# Varying a minibinder against glutamate mutase sigma subunit 1

The target was glutamate mutase sigma subunit 1 from Haloarcula marismortui.

Target sequence: MTGKYMPRTVILGVIGSDAHVVGITILEQALSAAGFEVINLGVQTAQDEFVSAAKSHDAEAVLVSSLYGHARQDCEGLHDELDDAGLDVLTYVGGNLAVGQSDFEETQATFRQMGFDRVFDAETDPEEAIEMLREDLQLTTTEAEQIRVDG

Starting binder sequence: NLEKFRRLAAQAIIEIQETIAIIEALKAMPPGSPLSDKERREMINHYRKQVRVSIKHYRILLKMIKAELKAMQ

Folding the sequences together gives this model.
Amino acid sequence: MTGKYMPRTVILGVIGSDAHVVGITILEQALSAAGFEVINLGVQTAQDEFVSAAKSHDAEAVLVSSLYGHARQDCEGLHDELDDAGLDVLTYVGGNLAVGQSDFEETQATFRQMGFDRVFDAETDPEEAIEMLREDLQLTTTEAEQIRVDG
Amino acid sequence: NLEKFRRLAAQAIIEIQETIAIIEALKAMPPGSPLSDKERREMINHYRKQVRVSIKHYRILLKMIKAELKAMQ
Repeated sequence: MTGKYMPRTVILGVIGSDAHVVGITILEQALSAAGFEVINLGVQTAQDEFVSAAKSHDAEAVLVSSLYGHARQDCEGLHDELDDAGLDVLTYVGGNLAVGQSDFEETQATFRQMGFDRVFDAETDPEEAIEMLREDLQLTTTEAEQIRVDG
Repeated sequence: NLEKFRRLAAQAIIEIQETIAIIEALKAMPPGSPLSDKERREMINHYRKQVRVSIKHYRILLKMIKAELKAMQ
């Protein structure tokens, strides 16, 4: 008998009208290699698609990407929709999130105020985001290593 | 995986080219119309960052391709 853990499921997508696919695919590859089950919604993803996927897959986290600079408007209301669906999930947003904000701290405050648990700059390495995800999901080193081996 | 990574690398080049074209279009706009000078500068800076990001993605993909080729030897 093995003490295998079920993979933790994360939803990944590019929100709004954004069609930048490369970054989320790199992140998907890194998450899968780290042992997560990834539901990649692709590009041009509406809020209700994130919510529906999180619900139907019992996801533990929703990771939102945006590079075209419209993320603030595209993400407005997402947490209300998650709440209305009865979901208590981690939410991350990352990318090149705002035109005209010169200070990443200001960008972080903007998206944290919307309800995001973590905000990442576009140049953040996927490994950093994955480490934060392990921390927020309270994975032990042994549990994280077991997920990677099985996944 | 090699074919997947090669397609993504080609896509990253397309994203770089498209972003550069947007920057060139913004630079060609008449001063003050339709964007203020400040808005135009901010958008150019945003897209310049996007080019850096896409170049980083391309470099990551090249490393993945190289690793796949080495594993096939």

Nothing was measured in a lab: the structures were predicted, and each effect was judged from the computed interface.

## The second helix and the target's loops

The double mutation His46Phe/Met64Leu was likely a wash. In the binder's second helix, His46 had hydrogen-bonded to target Asn96 and the backbone of target Leu67 and Tyr68. Phenylalanine gave up the side-chain bonds but covered more of these loops, including Gly69 and Ala98, which may have compensated. Binder position 64 only grazed the target either way, and neither mutation was kept.

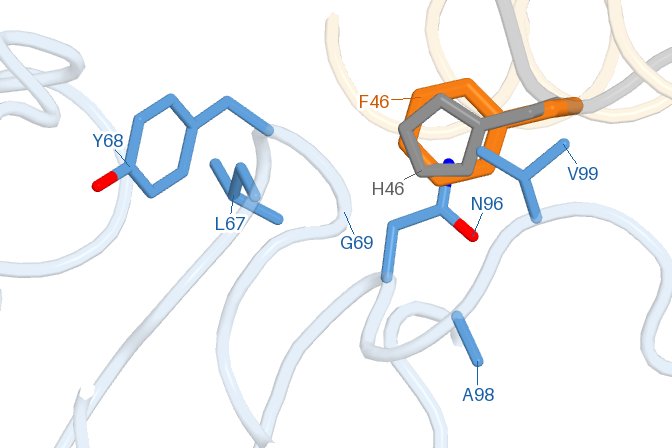
His46Phe, with the old side chain in gray, the new one in orange, and target residues including Leu67, Tyr68 and Asn96 in blue. Throughout, dashed lines are the polar contacts of just the one model drawn; the text follows the consensus of the predictions, so the two can differ.

Against the target, the Gln50Asn form was predicted to perform better than the parent sequence, the best design up to that point. The binder's glutamine had simply rested against target Leu67. Asparagine, one carbon shorter, kept that contact and hydrogen-bonded to both the Leu67 backbone and target Asn96, suggesting that its amide sat at a better distance from the two loops. Binder His46 lost its bond to target Tyr68. This mutant became the parent sequence.

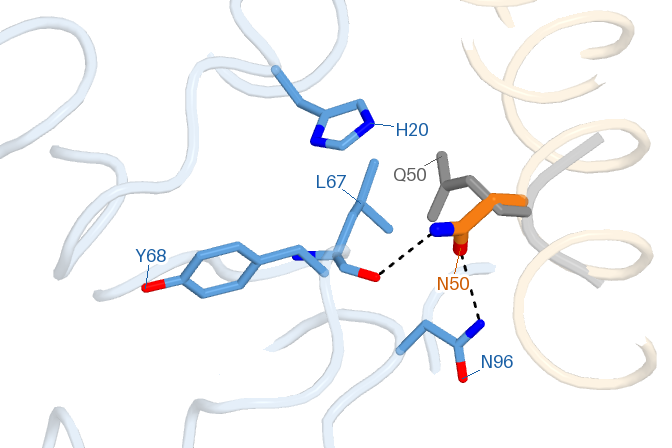
Gln50Asn beside target His20, Leu67, Tyr68 and Asn96.

The Glu42Asp/His46Phe variant performed on par with the parent sequence in the predictions. Either acid at binder position 42 lay against target Gly100, while phenylalanine again traded hydrogen bonds for broader packing. Binder Gln11 and Glu15 lost their contacts with target Val21, and the pair was set aside.

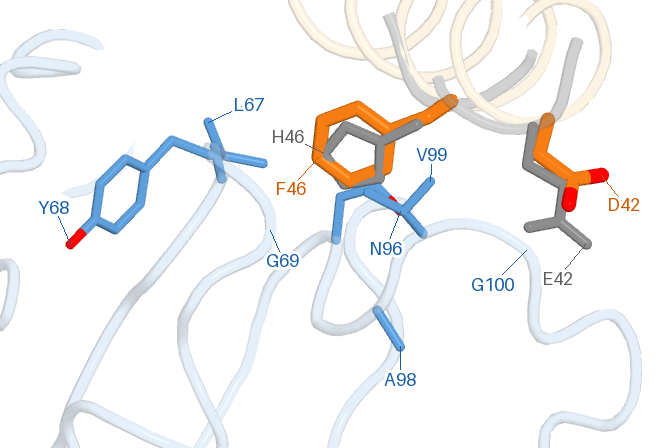
Glu42Asp/His46Phe with target residues including Tyr68, Asn96, Val99 and Gly100.

Val53Leu/Leu61Trp was likely a setback and was dropped. Binder Leu53 still touched target Ala122, and Trp61 reached target Thr25 as well as Ile26. However, binder Arg52 lost its salt bridge to target Glu123, Lys56 lost its bond to that residue's backbone, and Phe5 left target Gln29. The added bulk may have shifted the helices, though neither mutation was tested alone.

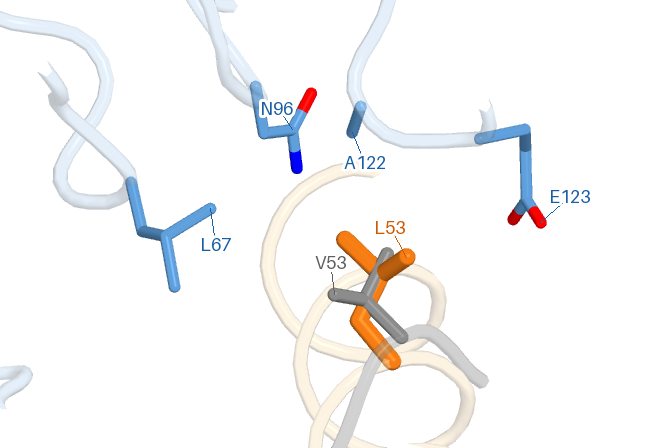
Val53Leu among target Leu67, Asn96, Ala122 and Glu123.

## The rim and the first helix

The Lys4Leu/Glu42Asp form was computed to do slightly better than the parent sequence, and both mutations were carried forward. In the binder's first helix, Lys4 had only brushed target Thr25 and Gln29, whereas leucine settled against Gln29. Binder Asp42 kept the contact with target Gly100. The new packing is a plausible explanation, but its effect was not isolated.

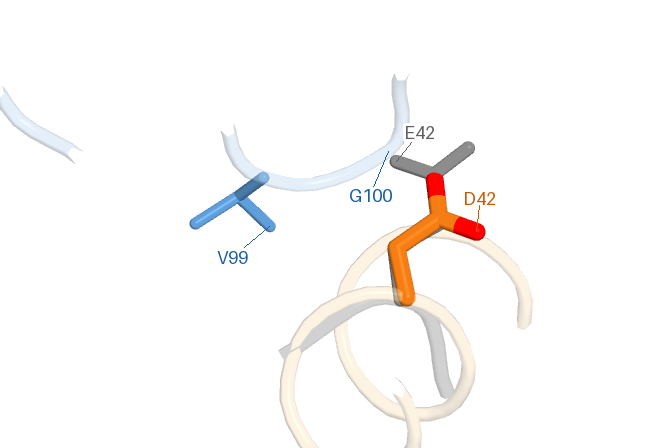
Glu42Asp next to target Val99 and Gly100.

The Gln11Tyr/Ala12Leu variant was predicted to perform worse than the parent sequence and was discarded. Both new side chains still met target Val22, but position 11 lost target Val21. Nearby, binder Glu15 gained a hydrogen bond to target His20 while losing its packing and its bond to the Val21 backbone. Larger residues may have crowded the start of this target helix.

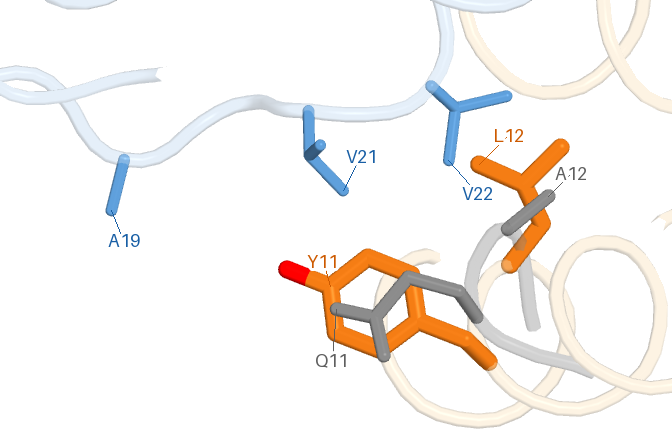
Gln11Tyr/Ala12Leu facing target Ala19, Val21 and Val22.

Asp42Tyr likely made little difference and was not kept. Like aspartate, the tyrosine lay against target Gly100, so the large ring found no new partner. Elsewhere, binder Asn1 gained a hydrogen bond to target Gln29, while binder His46 lost its packing against target Tyr68.

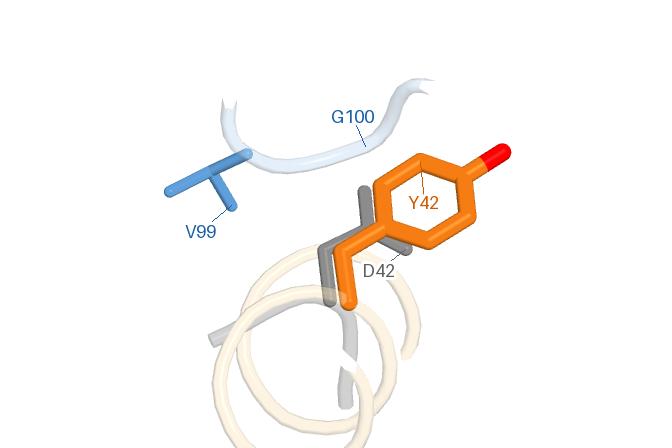
Asp42Tyr next to target Val99 and Gly100.

The Asn1Gln form was modelled as on a par with the parent sequence. At the binder's tip, the longer glutamine turned a glancing contact with target Gln29 into a hydrogen bond. Such peripheral bonds compete with water, which may be why this one added little. Asn1 stayed.

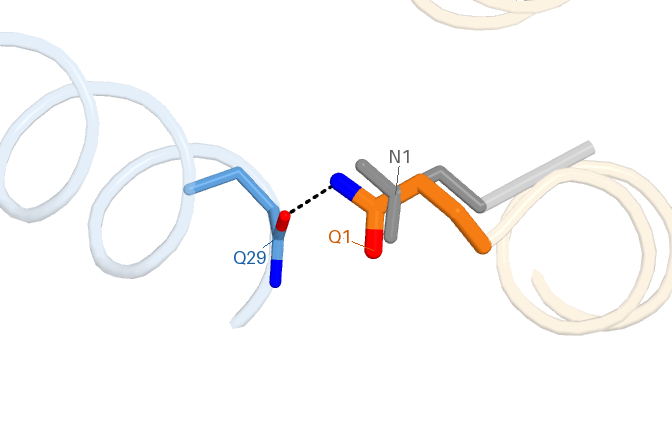
Asn1Gln near target Gln29.

## Around the target's Asn96 and His20

The Lys49His/Leu61Ile variant matched the parent sequence in the predictions and was not adopted. Binder Lys49 had formed a salt bridge with target Asp121; histidine instead hydrogen-bonded to target Glu123, while still touching Asn96. One polar contact may have stood in for the other. Binder Ile61 preserved the hydrophobic contact with target Ile26.

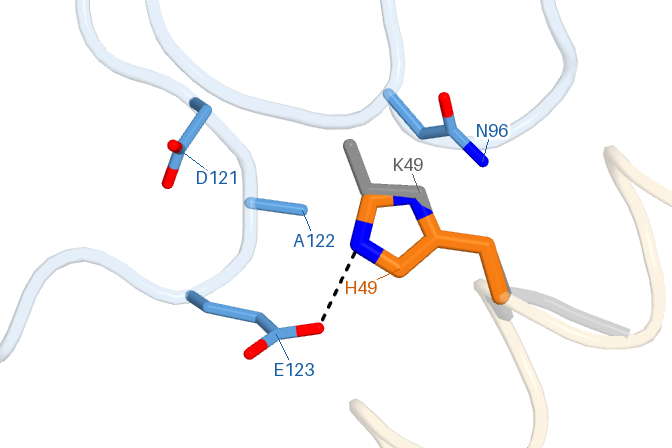
Lys49His with target Asn96, Asp121, Ala122 and Glu123.

Glu15Asp/His46Phe was likely a wash, leaving the parent sequence unchanged. The shorter binder Asp15 lost the bond to the backbone of target Val21 and scarcely reached His20 or Val22. Binder Phe46 again spread across the loops in place of histidine's side-chain bonds. The contacts do not explain why the losses at position 15 cost so little.

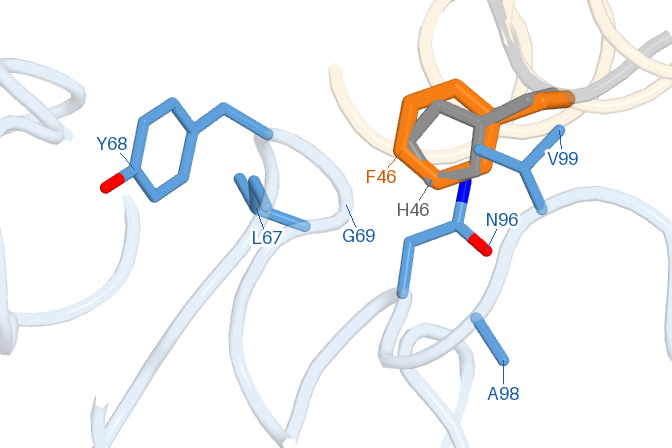
His46Phe among target Leu67, Tyr68, Gly69, Asn96, Ala98 and Val99.

The Phe5Tyr/Glu15Tyr form was predicted to perform about as well as the parent sequence. Binder Tyr5 added a hydrogen bond to target Gln29, and Tyr15 kept glutamate's partners while also bonding to the backbone of target Ala19. Binder Gln11 and Ala12 lost packing against target Val21 and Val22, respectively, perhaps cancelling the gains. Neither tyrosine was retained.

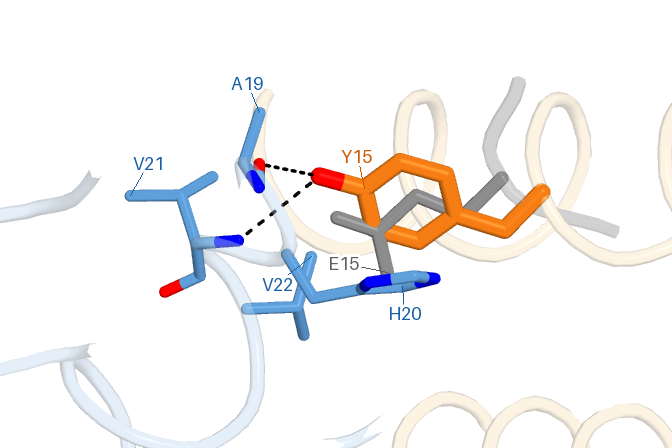
Glu15Tyr beside target Ala19, His20, Val21 and Val22.

The Met43Leu variant came out level with the parent sequence in the computation and was left behind. Leucine sat against target Val99, which methionine had only skimmed. That hydrophobic gain may have been offset as binder Gln11 lost packing against target Val21, and binder Glu15 against target His20.

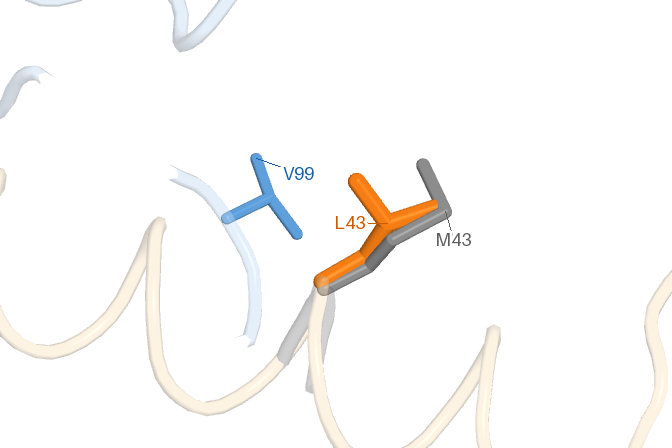
Met43Leu next to target Val99.

Asp42Tyr/His46Ser was likely a large setback and was rejected. Binder Ser46 still hydrogen-bonded to target Asn96, but lost histidine's bond to the Leu67 backbone and its packing against Tyr68, Asn96 and Val99. Binder Tyr42 gained contacts along target Ala98, Gly100 and Gln101 without making up the difference. Since Asp42Tyr alone had been neutral, serine was the probable cause, apparently too small for a space that histidine or phenylalanine could fill.

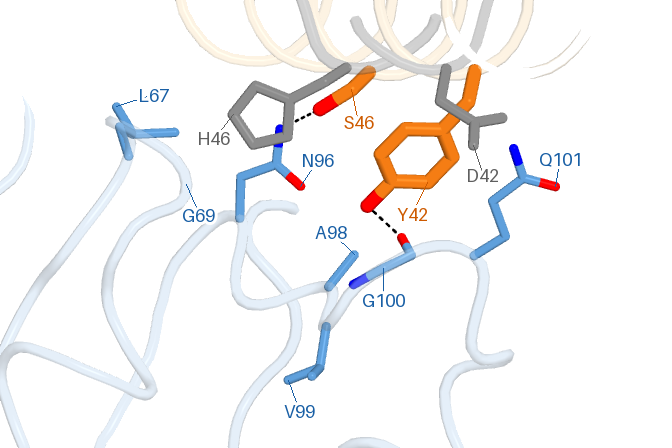
Asp42Tyr/His46Ser with target residues including Leu67, Asn96, Val99, Gly100 and Gln101.

The Asn50Tyr form was predicted to perform far worse than the parent sequence, so Asn50 remained. Tyrosine still touched target Leu67 and reached over to hydrogen-bond with target His20, but it gave up the bonds to Asn96 and the Leu67 backbone. Together with the glutamine comparison, this suggested that the site suited a short amide able to link the two loops.

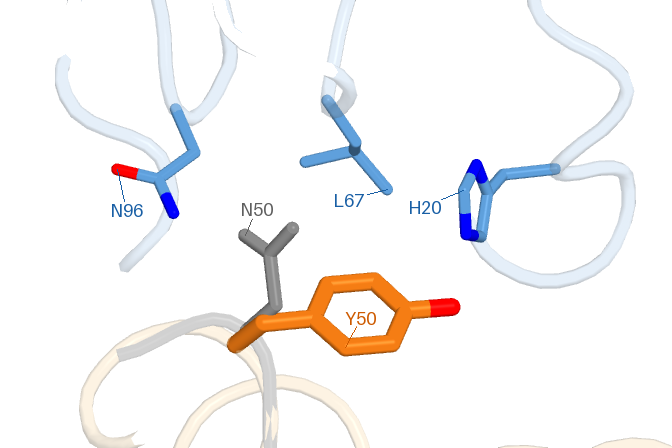
Asn50Tyr among target His20, Leu67 and Asn96.

## The target's surface from His20 to Gln29

The Phe5Asn/Thr19Glu variant performed slightly better in the predictions and became the parent sequence. Binder Asn5 replaced ring packing against target Gln29 with a hydrogen bond. Binder Thr19 had made no consistent contact, whereas the longer glutamate lay against target His20 and hydrogen-bonded to it. Both mutations paired polar groups, and either could have supplied the gain.

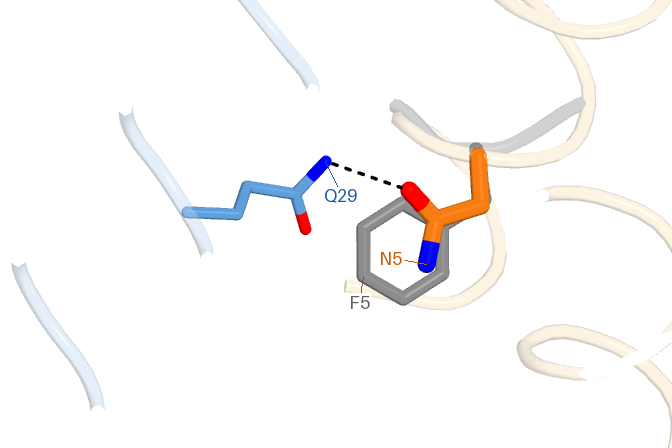
Phe5Asn beside target Gln29.

Glu19Asp/Met43Leu was likely a setback and was not kept. Binder Asp19 held the hydrogen bond to target His20 but lost the packing, while Leu43 again met target Val99. Farther away, binder Arg52 lost its salt bridge to target Glu123, and binder Ile60 left target Ile26. Met43Leu had been neutral in an earlier parent sequence, which points tentatively to the shortened acid.

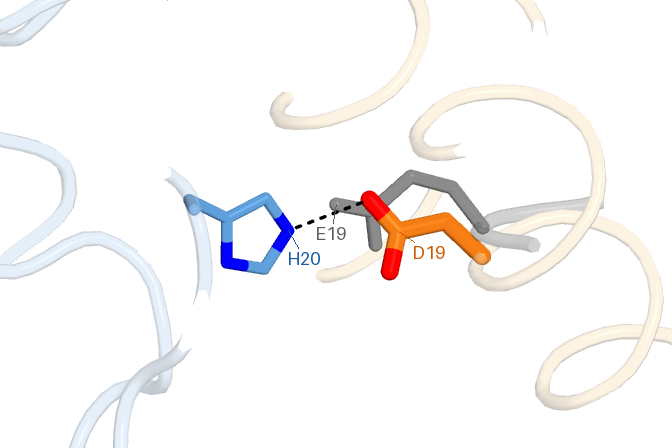
Glu19Asp next to target His20.

## The interface as a whole

The best design carried Lys4Leu/Phe5Asn/Thr19Glu/Glu42Asp/Gln50Asn. It was predicted to be far better than the start, with a confidently modelled interface.

Final binder sequence: NLELNRRLAAQAIIEIQEEIAIIEALKAMPPGSPLSDKERRDMINHYRKNVRVSIKHYRILLKMIKAELKAMQ

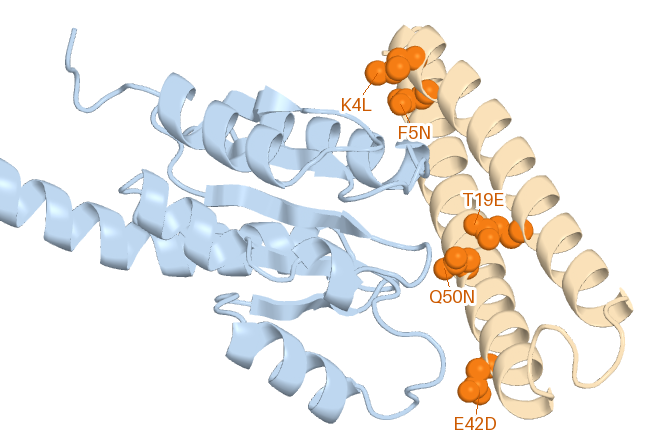
The final complex, with the target in pale blue, the binder in pale orange and side chains that differ from the start as orange spheres.

The predictions most clearly favored two features of the binder's second helix: asparagine at position 50, bridging target Leu67 and Asn96, and a ring at position 46, where histidine was retained and phenylalanine tolerated. The best design also kept binder Lys49, Arg52 and Lys56 opposite the target's acidic Asp121, Glu123 and Asp125. Binder Val53 met target Ala122, and binder His57, Ile60 and Leu61 covered target Ile26.

On the first helix, the predictions favored keeping Gln11 and the small Ala12 against target Val22 and, less certainly, a glutamate at position 19 long enough to lie against target His20. Binder positions 1, 5, 15 and 42 were more forgiving. The predictions argued most strongly against serine at 46 and tyrosine at 50, and also against enlarging positions 11 and 12, or 53 and 61, together.